# Fitting a nanobody to a MoaD/ThiS family protein

The surface covered by this nanobody lay along a helix and the neighboring strands and loops of a MoaD/ThiS family protein from a Candidatus Bathyarchaeota archaeon. It was largely hydrophobic, with charged residues around it.

Target sequence: MDKYCKHFIVVKFMAILRRTALRPIILFDINEIKLKDLIKIIVLMSNQEFNKRFVFNNLLSSDILVFINGVEIGVLNGLDTILKQGDEVIFLPVVHGGGRSYLIPL

Starting nanobody: QVQLQESGGGLVQAGGSLRLSCAASGSTSSIYVSGWYRQAPGKEREFVAAINSGGYTNYADSVKGRFTISRDNAKNTVYLQMNSLKPEDTAVYYCAVIHLSPDADAYWGQGTQVTVSS

Predicted structure:
């Protein structure tokens, strides 16, 4: 497993995304790509059940956290963060019971 | 800019086979992934199969073992070989690609009808 990760961008889906994904781990043979562009590729490669949870209006759903090599993208460049070979990307939907601060009424 | 032209749809009896083709023209050297999708009457569009530039394939569970996606790089054409067809495979089939240069852009075909009679 680890010897193959140096040549790929590794994407992992957690929780409900893992259950609905066609594969829980995807290896991408791409030298360099923006996270938002990788998300477009994932959407094209995924079924509609997964995509209903994964995206909203062709954008990553606001209740999904993204970690690149263990670092949450809000600390990086958000969806414009550049991914390179060897990076690990984890998509983690917010767990029920923890609340969603993003949906607090105005 | 990529133009996609689908062909190979039609009417077939259950248990039969069809081969769909998706010919790409324009800036085809930057196509990273090509895929097939279908939409049956009264249902949402669903993923069928995809193939990337490295030959990695992905299939919906409902078609795994019956359908095969393949690519002919010399012809810039992606195929969907559909075997053991069932009435529930009846749908309009669309091909789509992601063109990566350097931003990712999606392009869609117009669709081709597949009808499987019982």
């Amino acid at each position: 497993m680890d010897k193959y990760c140096k040549h790929f961008i590794v994407v992992k889906f957690m929780a409900i995304l893992r259950r609905t994904a066609l594969r829980p781990i995807i290896l991408f043979d791409i030298n360099e790509i923006k996270l938002k562009d990788l998300i477009k590729i994932i959407v094209l490669m995924s079924n509609q059940e997964f995509n209903k949870r994964f995206v909203f209006n062709n954008l990553l759903s606001s209740d999904i956290l993204v970690f690149i090599n263990g670092v949450e993208i809000g600390v990086l460049n958000g969806l414009d963060t550049i991914l390179k070979q060897g990076d690990e990307v984890i998509f983690l939907p917010v767990v029920h019971g923890g609340g969603r601060s993003y949906l607090i009424p105005l | 800019q990529v133009q996609l032209q689908e062909s190979g749809g039609g009417l077939v009896q259950a248990g039969g086979s069809l081969r769909l083709s998706c010919a790409a023209s324009g800036s085809t050297s930057s196509i990273y992934v090509s895929g097939w999708y279908r939409q049956a009457p009264g249902k949402e569009r669903e993923f069928v199969a995809a193939i990337n530039s490295g030959g990695y394939t992905n299939y919906a569970d409902s078609v795994k073992g019956r359908f095969t996606i393949s690519r002919d790089n010399a012809k810039n054409t992606v195929y969907l070989q559909m075997n053991s067809l069932k009435p529930e495979d009846t749908a309009v089939y669309y091909c789509a690609v992601i063109h990566l240069s350097p931003d990712a852009d999606a392009y869609w075909g117009q669709g081709t009808q597949v009808t499987v009679s019982s």

Residues are numbered sequentially along each chain, not by an antibody convention. The target presented D37, K40, I41, L44 and M45 on the helix, F28 and I33 on strands, and L22, R23 and I30 on loops. All three of the binder's CDR loops met this surface, as did part of its framework.

All structures and binding effects described here were computed, and none was measured. Each round edited the best design so far, called the incumbent.

## Round 1: Position 98

Changing I to V at position 98, in CDR3, was predicted to destabilize the complex severely. The isoleucine had rested against target I41 and L44. Valine is one carbon shorter and may have covered them less well, but the variant could not be placed reliably on the target. The starting design remained the incumbent.

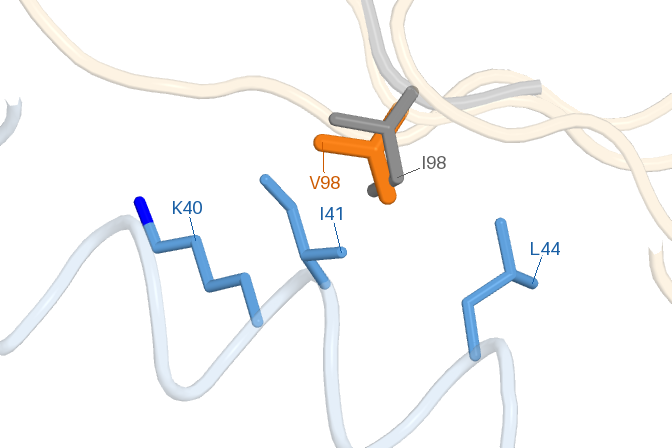
I to V at position 98, with the old side chain in gray, the new in orange, and target K40, I41 and L44 in blue. The close-ups each come from a single predicted structure, whose polar contacts are dashed; the text counts only contacts that most of the models share.

## Round 2: Position 33

With V to W at position 33, in CDR1, predicted affinity fell sharply. Valine had touched target M45. No dependable binding arrangement emerged for tryptophan, so crowding by its large ring was only a plausible explanation. The edit was dropped.

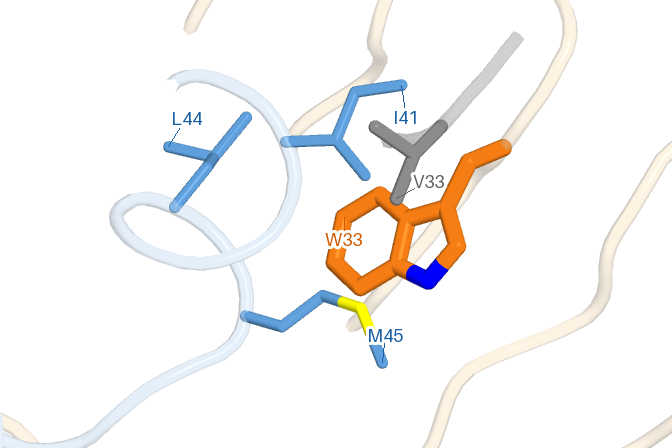
V to W at position 33, beside target I41, L44 and M45.

## Round 3: Positions 33, 52 and 53

This round combined V to I at position 33 with two CDR2 edits, N to Q at position 52 and S to R at position 53. The design came out ahead in the prediction and became the incumbent.

Unlike the shorter asparagine, binder Q52 reached target F28 and hydrogen-bonded to the backbone of L27 and D29. Binder I33 gave up target M45 and only grazed I41, while neither residue at position 53 made lasting contact. No single edit could be credited.

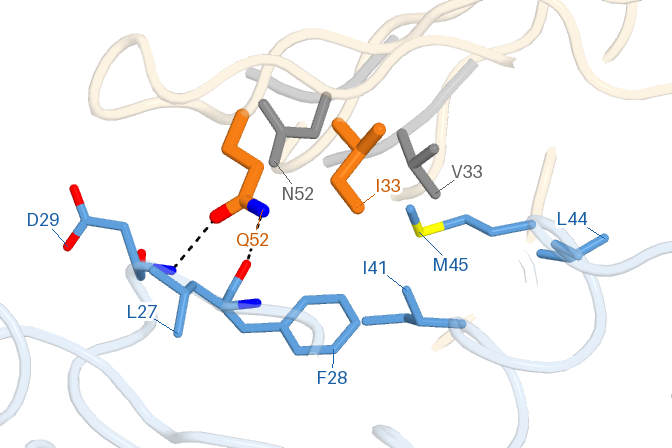
N to Q at position 52 and V to I at position 33, with target L27, F28, D29, I41 and M45.

## Round 4: Position 33

After I to L at position 33, predicted affinity rose greatly, giving a new incumbent. Where isoleucine had skimmed target I41, leucine settled against L44 and M45. The two are the same size, which suggested that shape mattered: leucine branches farther from the backbone. Elsewhere, binder Y32 regained target F28 and binder N58 hydrogen-bonded to target R23, while binder Q52 lost its bonds to the target backbone.

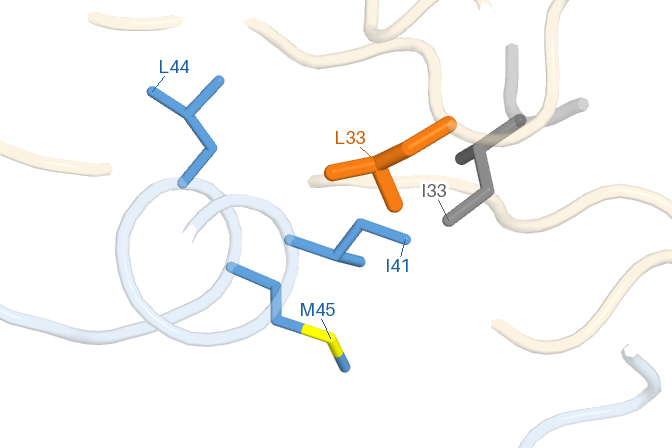
I to L at position 33, beside target I41, L44 and M45.

## Round 5: Position 106

The CDR3 edit A to Y at position 106 was predicted to be harmless but no improvement. Alanine had scarcely reached target L44, whereas tyrosine lay against K40 and L44 and hydrogen-bonded to the K40 backbone. The contacts did not explain why this brought no benefit, and the incumbent stayed.

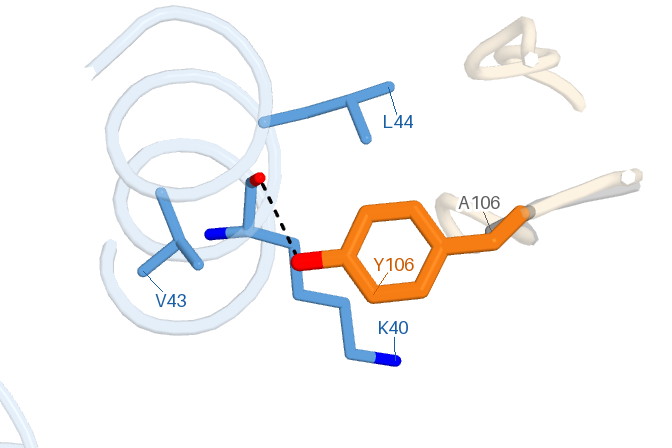
A to Y at position 106, with target K40, V43 and L44.

## Round 6: Positions 33, 59 and 98

Together, L to M at position 33, Y to N at position 59 and I to Y at position 98 left predicted affinity about level. Flexible methionine preserved the contacts with target L44 and M45, and position 59, in CDR2, still only brushed target L22. Binder Y98 added target K40 to I41 and L44, but binder A104 lost its backbone hydrogen bonds. Gains and losses may have cancelled, and none of the edits was kept.

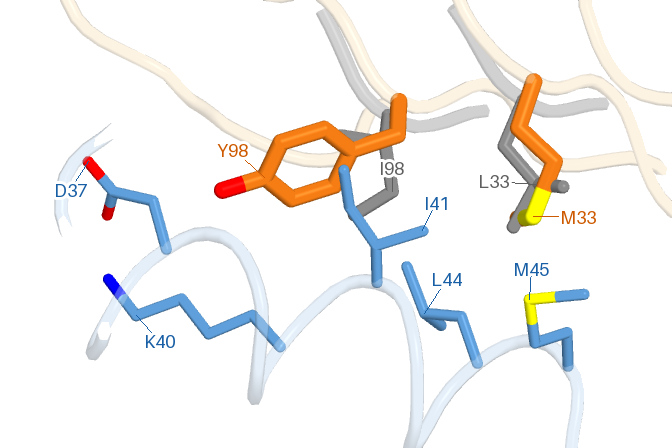
I to Y at position 98 and L to M at position 33, with target D37, K40, I41, L44 and M45.

## Round 7: Position 32

In CDR1, Y to F at position 32 was predicted to be very damaging and was discarded. The ring still met target F28, I30 and I41, but the hydrogen bond to the D29 backbone disappeared, suggesting that tyrosine's hydroxyl anchored the loop.

A wider shift accompanied the edit. Binder Q52 regained its bonds to the target backbone, while binder L33, F47 and N58 lost their respective interactions with target L44, S46 and R23.

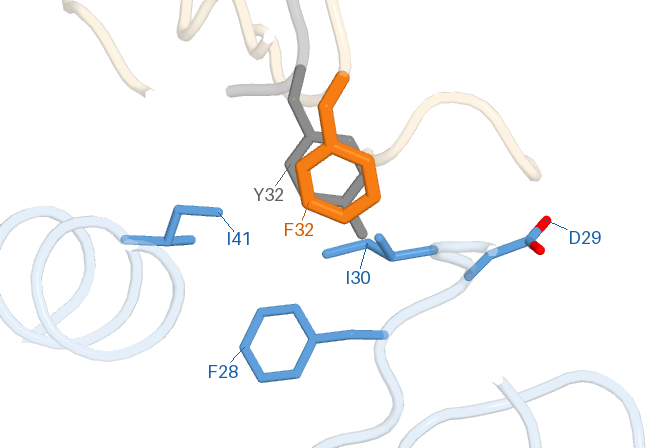
Y to F at position 32, with target F28, D29, I30 and I41.

## Round 8: Positions 32, 54 and 98

A design with Y to F at position 32, G to S at position 54 and I to V at position 98 came out behind in the prediction. Binder F32 again lacked the bond to target D29, and binder V98 kept target I41 but lost L44. In CDR2, S54 newly touched target D29. That may have softened the setback relative to round 7, though serine was never tested alone. The incumbent stood.

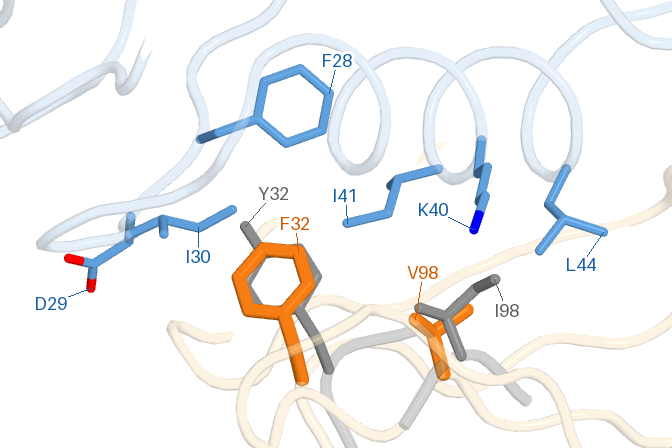
Y to F at position 32 and I to V at position 98, with target F28, D29, I30, I41 and L44.

## Round 9: Position 100

The edit L to F at position 100, in CDR3, was predicted to be strongly harmful. Leucine had contacted target I30, and phenylalanine also reached I33 and I41. However, the wider shift of round 7 returned, so accommodating the ring may have disturbed the fit elsewhere. Leucine was retained.

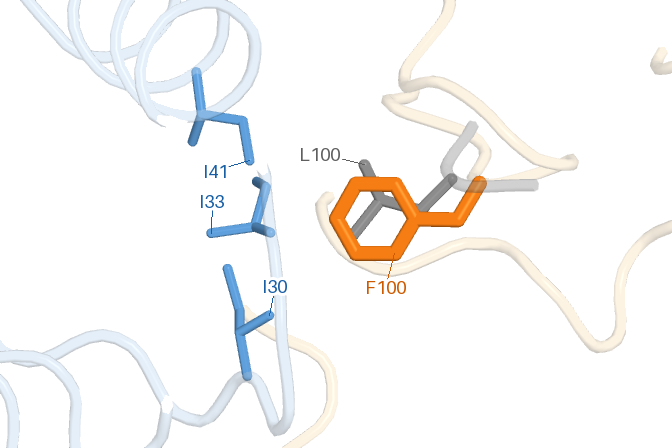
L to F at position 100, with target I30, I33 and I41.

## Round 10: Position 104

With A to L at position 104, in CDR3, predicted affinity fell. Leucine added contact with target I41, but the hydrogen bonds from alanine's backbone to target D37 and K40 were lost. A small side chain probably let the loop approach the helix more closely, and alanine stayed.

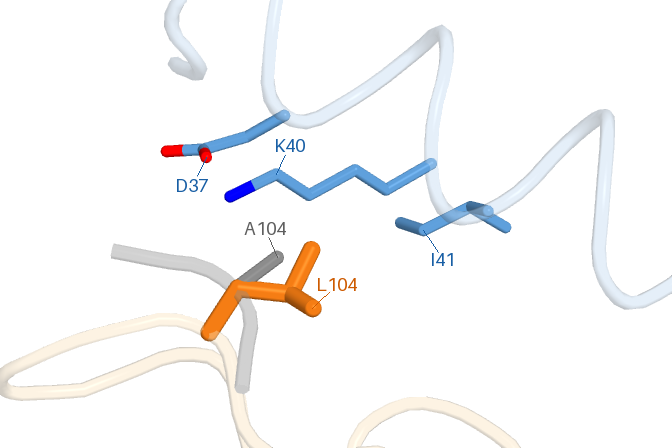
A to L at position 104, with target D37, K40 and I41.

## Round 11: Position 32

Changing Y to P at position 32 put the design far behind in the prediction. Proline kept only target I30, giving up F28, I41 and the bond to D29. It has neither an aromatic ring nor a hydroxyl, and its rigidity may also have distorted CDR1. The edit was rejected.

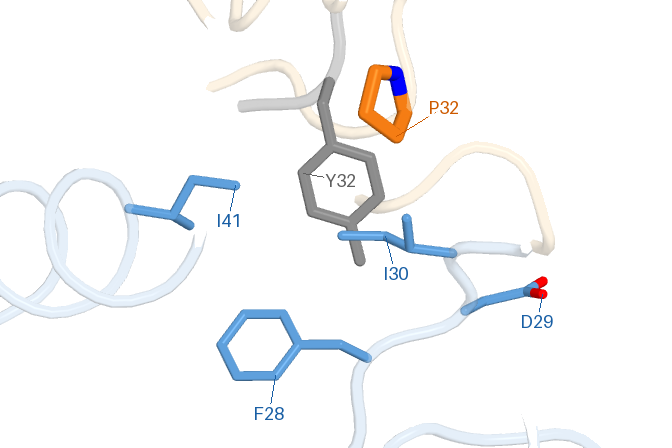
Y to P at position 32, with target F28, D29, I30 and I41.

## Round 12: Position 33

The edit L to Y at position 33 was predicted to destabilize the complex greatly and was not kept. Leucine had fitted against target L44 and M45, but tyrosine, like tryptophan earlier, yielded no trustworthy model of the complex. The site seemed too tight for a broad, rigid ring.

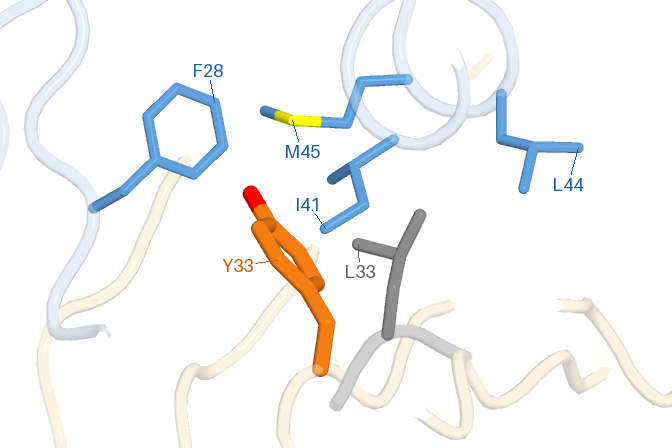
L to Y at position 33, with target F28, I41, L44 and M45.

## Round 13: Positions 50, 58 and 103

Combining A to G at position 50, N to S at position 58 and D to E at position 103 lowered predicted affinity steeply. In CDR2, glycine lost alanine's contact with target M45, and the shorter serine lost asparagine's hydrogen bond to target R23. In CDR3, aspartate had sat near the like-charged target D37; glutamate kept that charge and only grazed D37 and K40. The effects could not be separated, and all three edits were dropped.

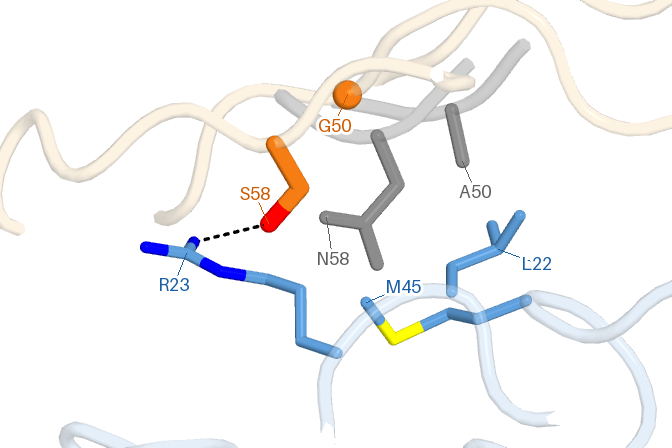
N to S at position 58 and A to G at position 50, with target L22, R23 and M45.

## Round 14: Position 32

The edit Y to R at position 32 was predicted to be highly damaging. Arginine held no stable contact, despite the acidic target D29 nearby. A flexible, charged chain was probably a poor substitute for a ring among target F28, I30 and I41, and tyrosine remained.

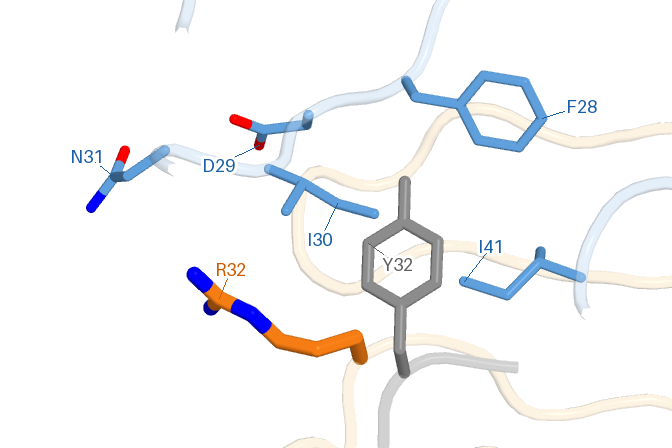
Y to R at position 32, with target F28, D29, I30, N31 and I41.

## Round 15: Position 106

Changing A to T at position 106 was predicted to stabilize the complex, and this design became the incumbent. A glancing touch on target L44 became a proper contact, with no changes elsewhere. Threonine's compact branch may have filled the gap without whatever cost had offset tyrosine's contacts in round 5.

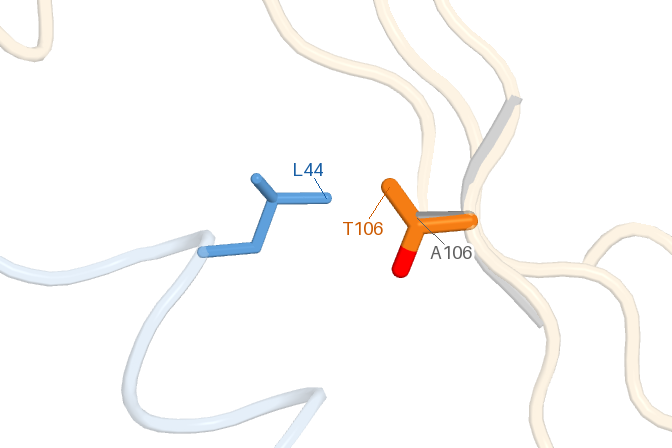
A to T at position 106, beside target L44.

## Round 16: Position 104

Made alongside binder T106, A to L at position 104 was predicted to be harmful and was discarded. As in round 10, leucine reached target I41 but forfeited the backbone hydrogen bonds to D37 and K40. Binder Y32 also lost target F28, and binder L33 lost target L44, suggesting that the disturbance spread beyond CDR3.

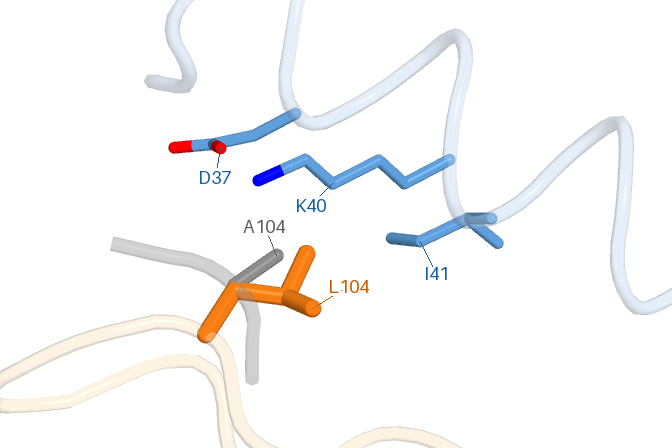
A to L at position 104, beside target D37, K40 and I41.

## What this target wants from a binder

The best design came from round 15 and finished far ahead of the start in the prediction, with a confidently modelled interface. It carried V to L at position 33, N to Q at position 52, S to R at position 53 and A to T at position 106, although Q52 and R53 made no steady contact in the end.

Final nanobody: QVQLQESGGGLVQAGGSLRLSCAASGSTSSIYLSGWYRQAPGKEREFVAAIQRGGYTNYADSVKGRFTISRDNAKNTVYLQMNSLKPEDTAVYYCAVIHLSPDADTYWGQGTQVTVSS

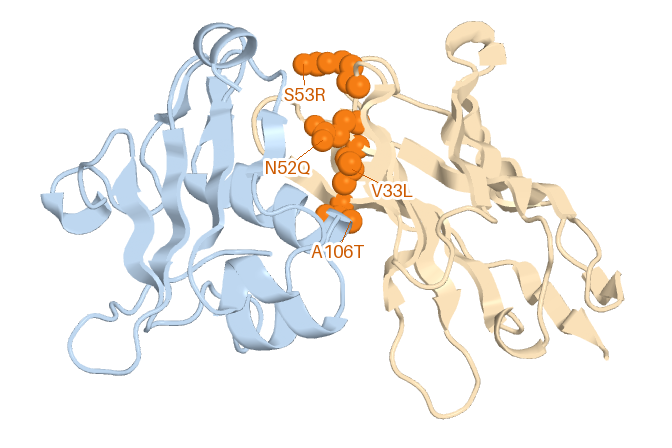
The final complex, with the target in pale blue, the binder in pale orange and side chains that differ from the start as orange spheres.

The predictions favored close hydrophobic coverage of target I41, L44 and M45. On the binder, this meant leucine at 33, isoleucine over valine at 98, leucine over phenylalanine at 100 and compact threonine at 106, supported by the unedited framework residues Y37, F47 and W108. They also favored tyrosine at 32, which paired a ring with a hydrogen bond to the backbone of target D29, and small alanine at 104, whose backbone bonded to target D37 and K40.

The predictions disfavored large aromatics at binder position 33, every tested replacement at 32 and the combined edits at 50, 58 and 103. Added bulk at 100 or 104 gained local contacts but lost others, so the favored side chains were those that fitted their own site while leaving the hold on the helix intact.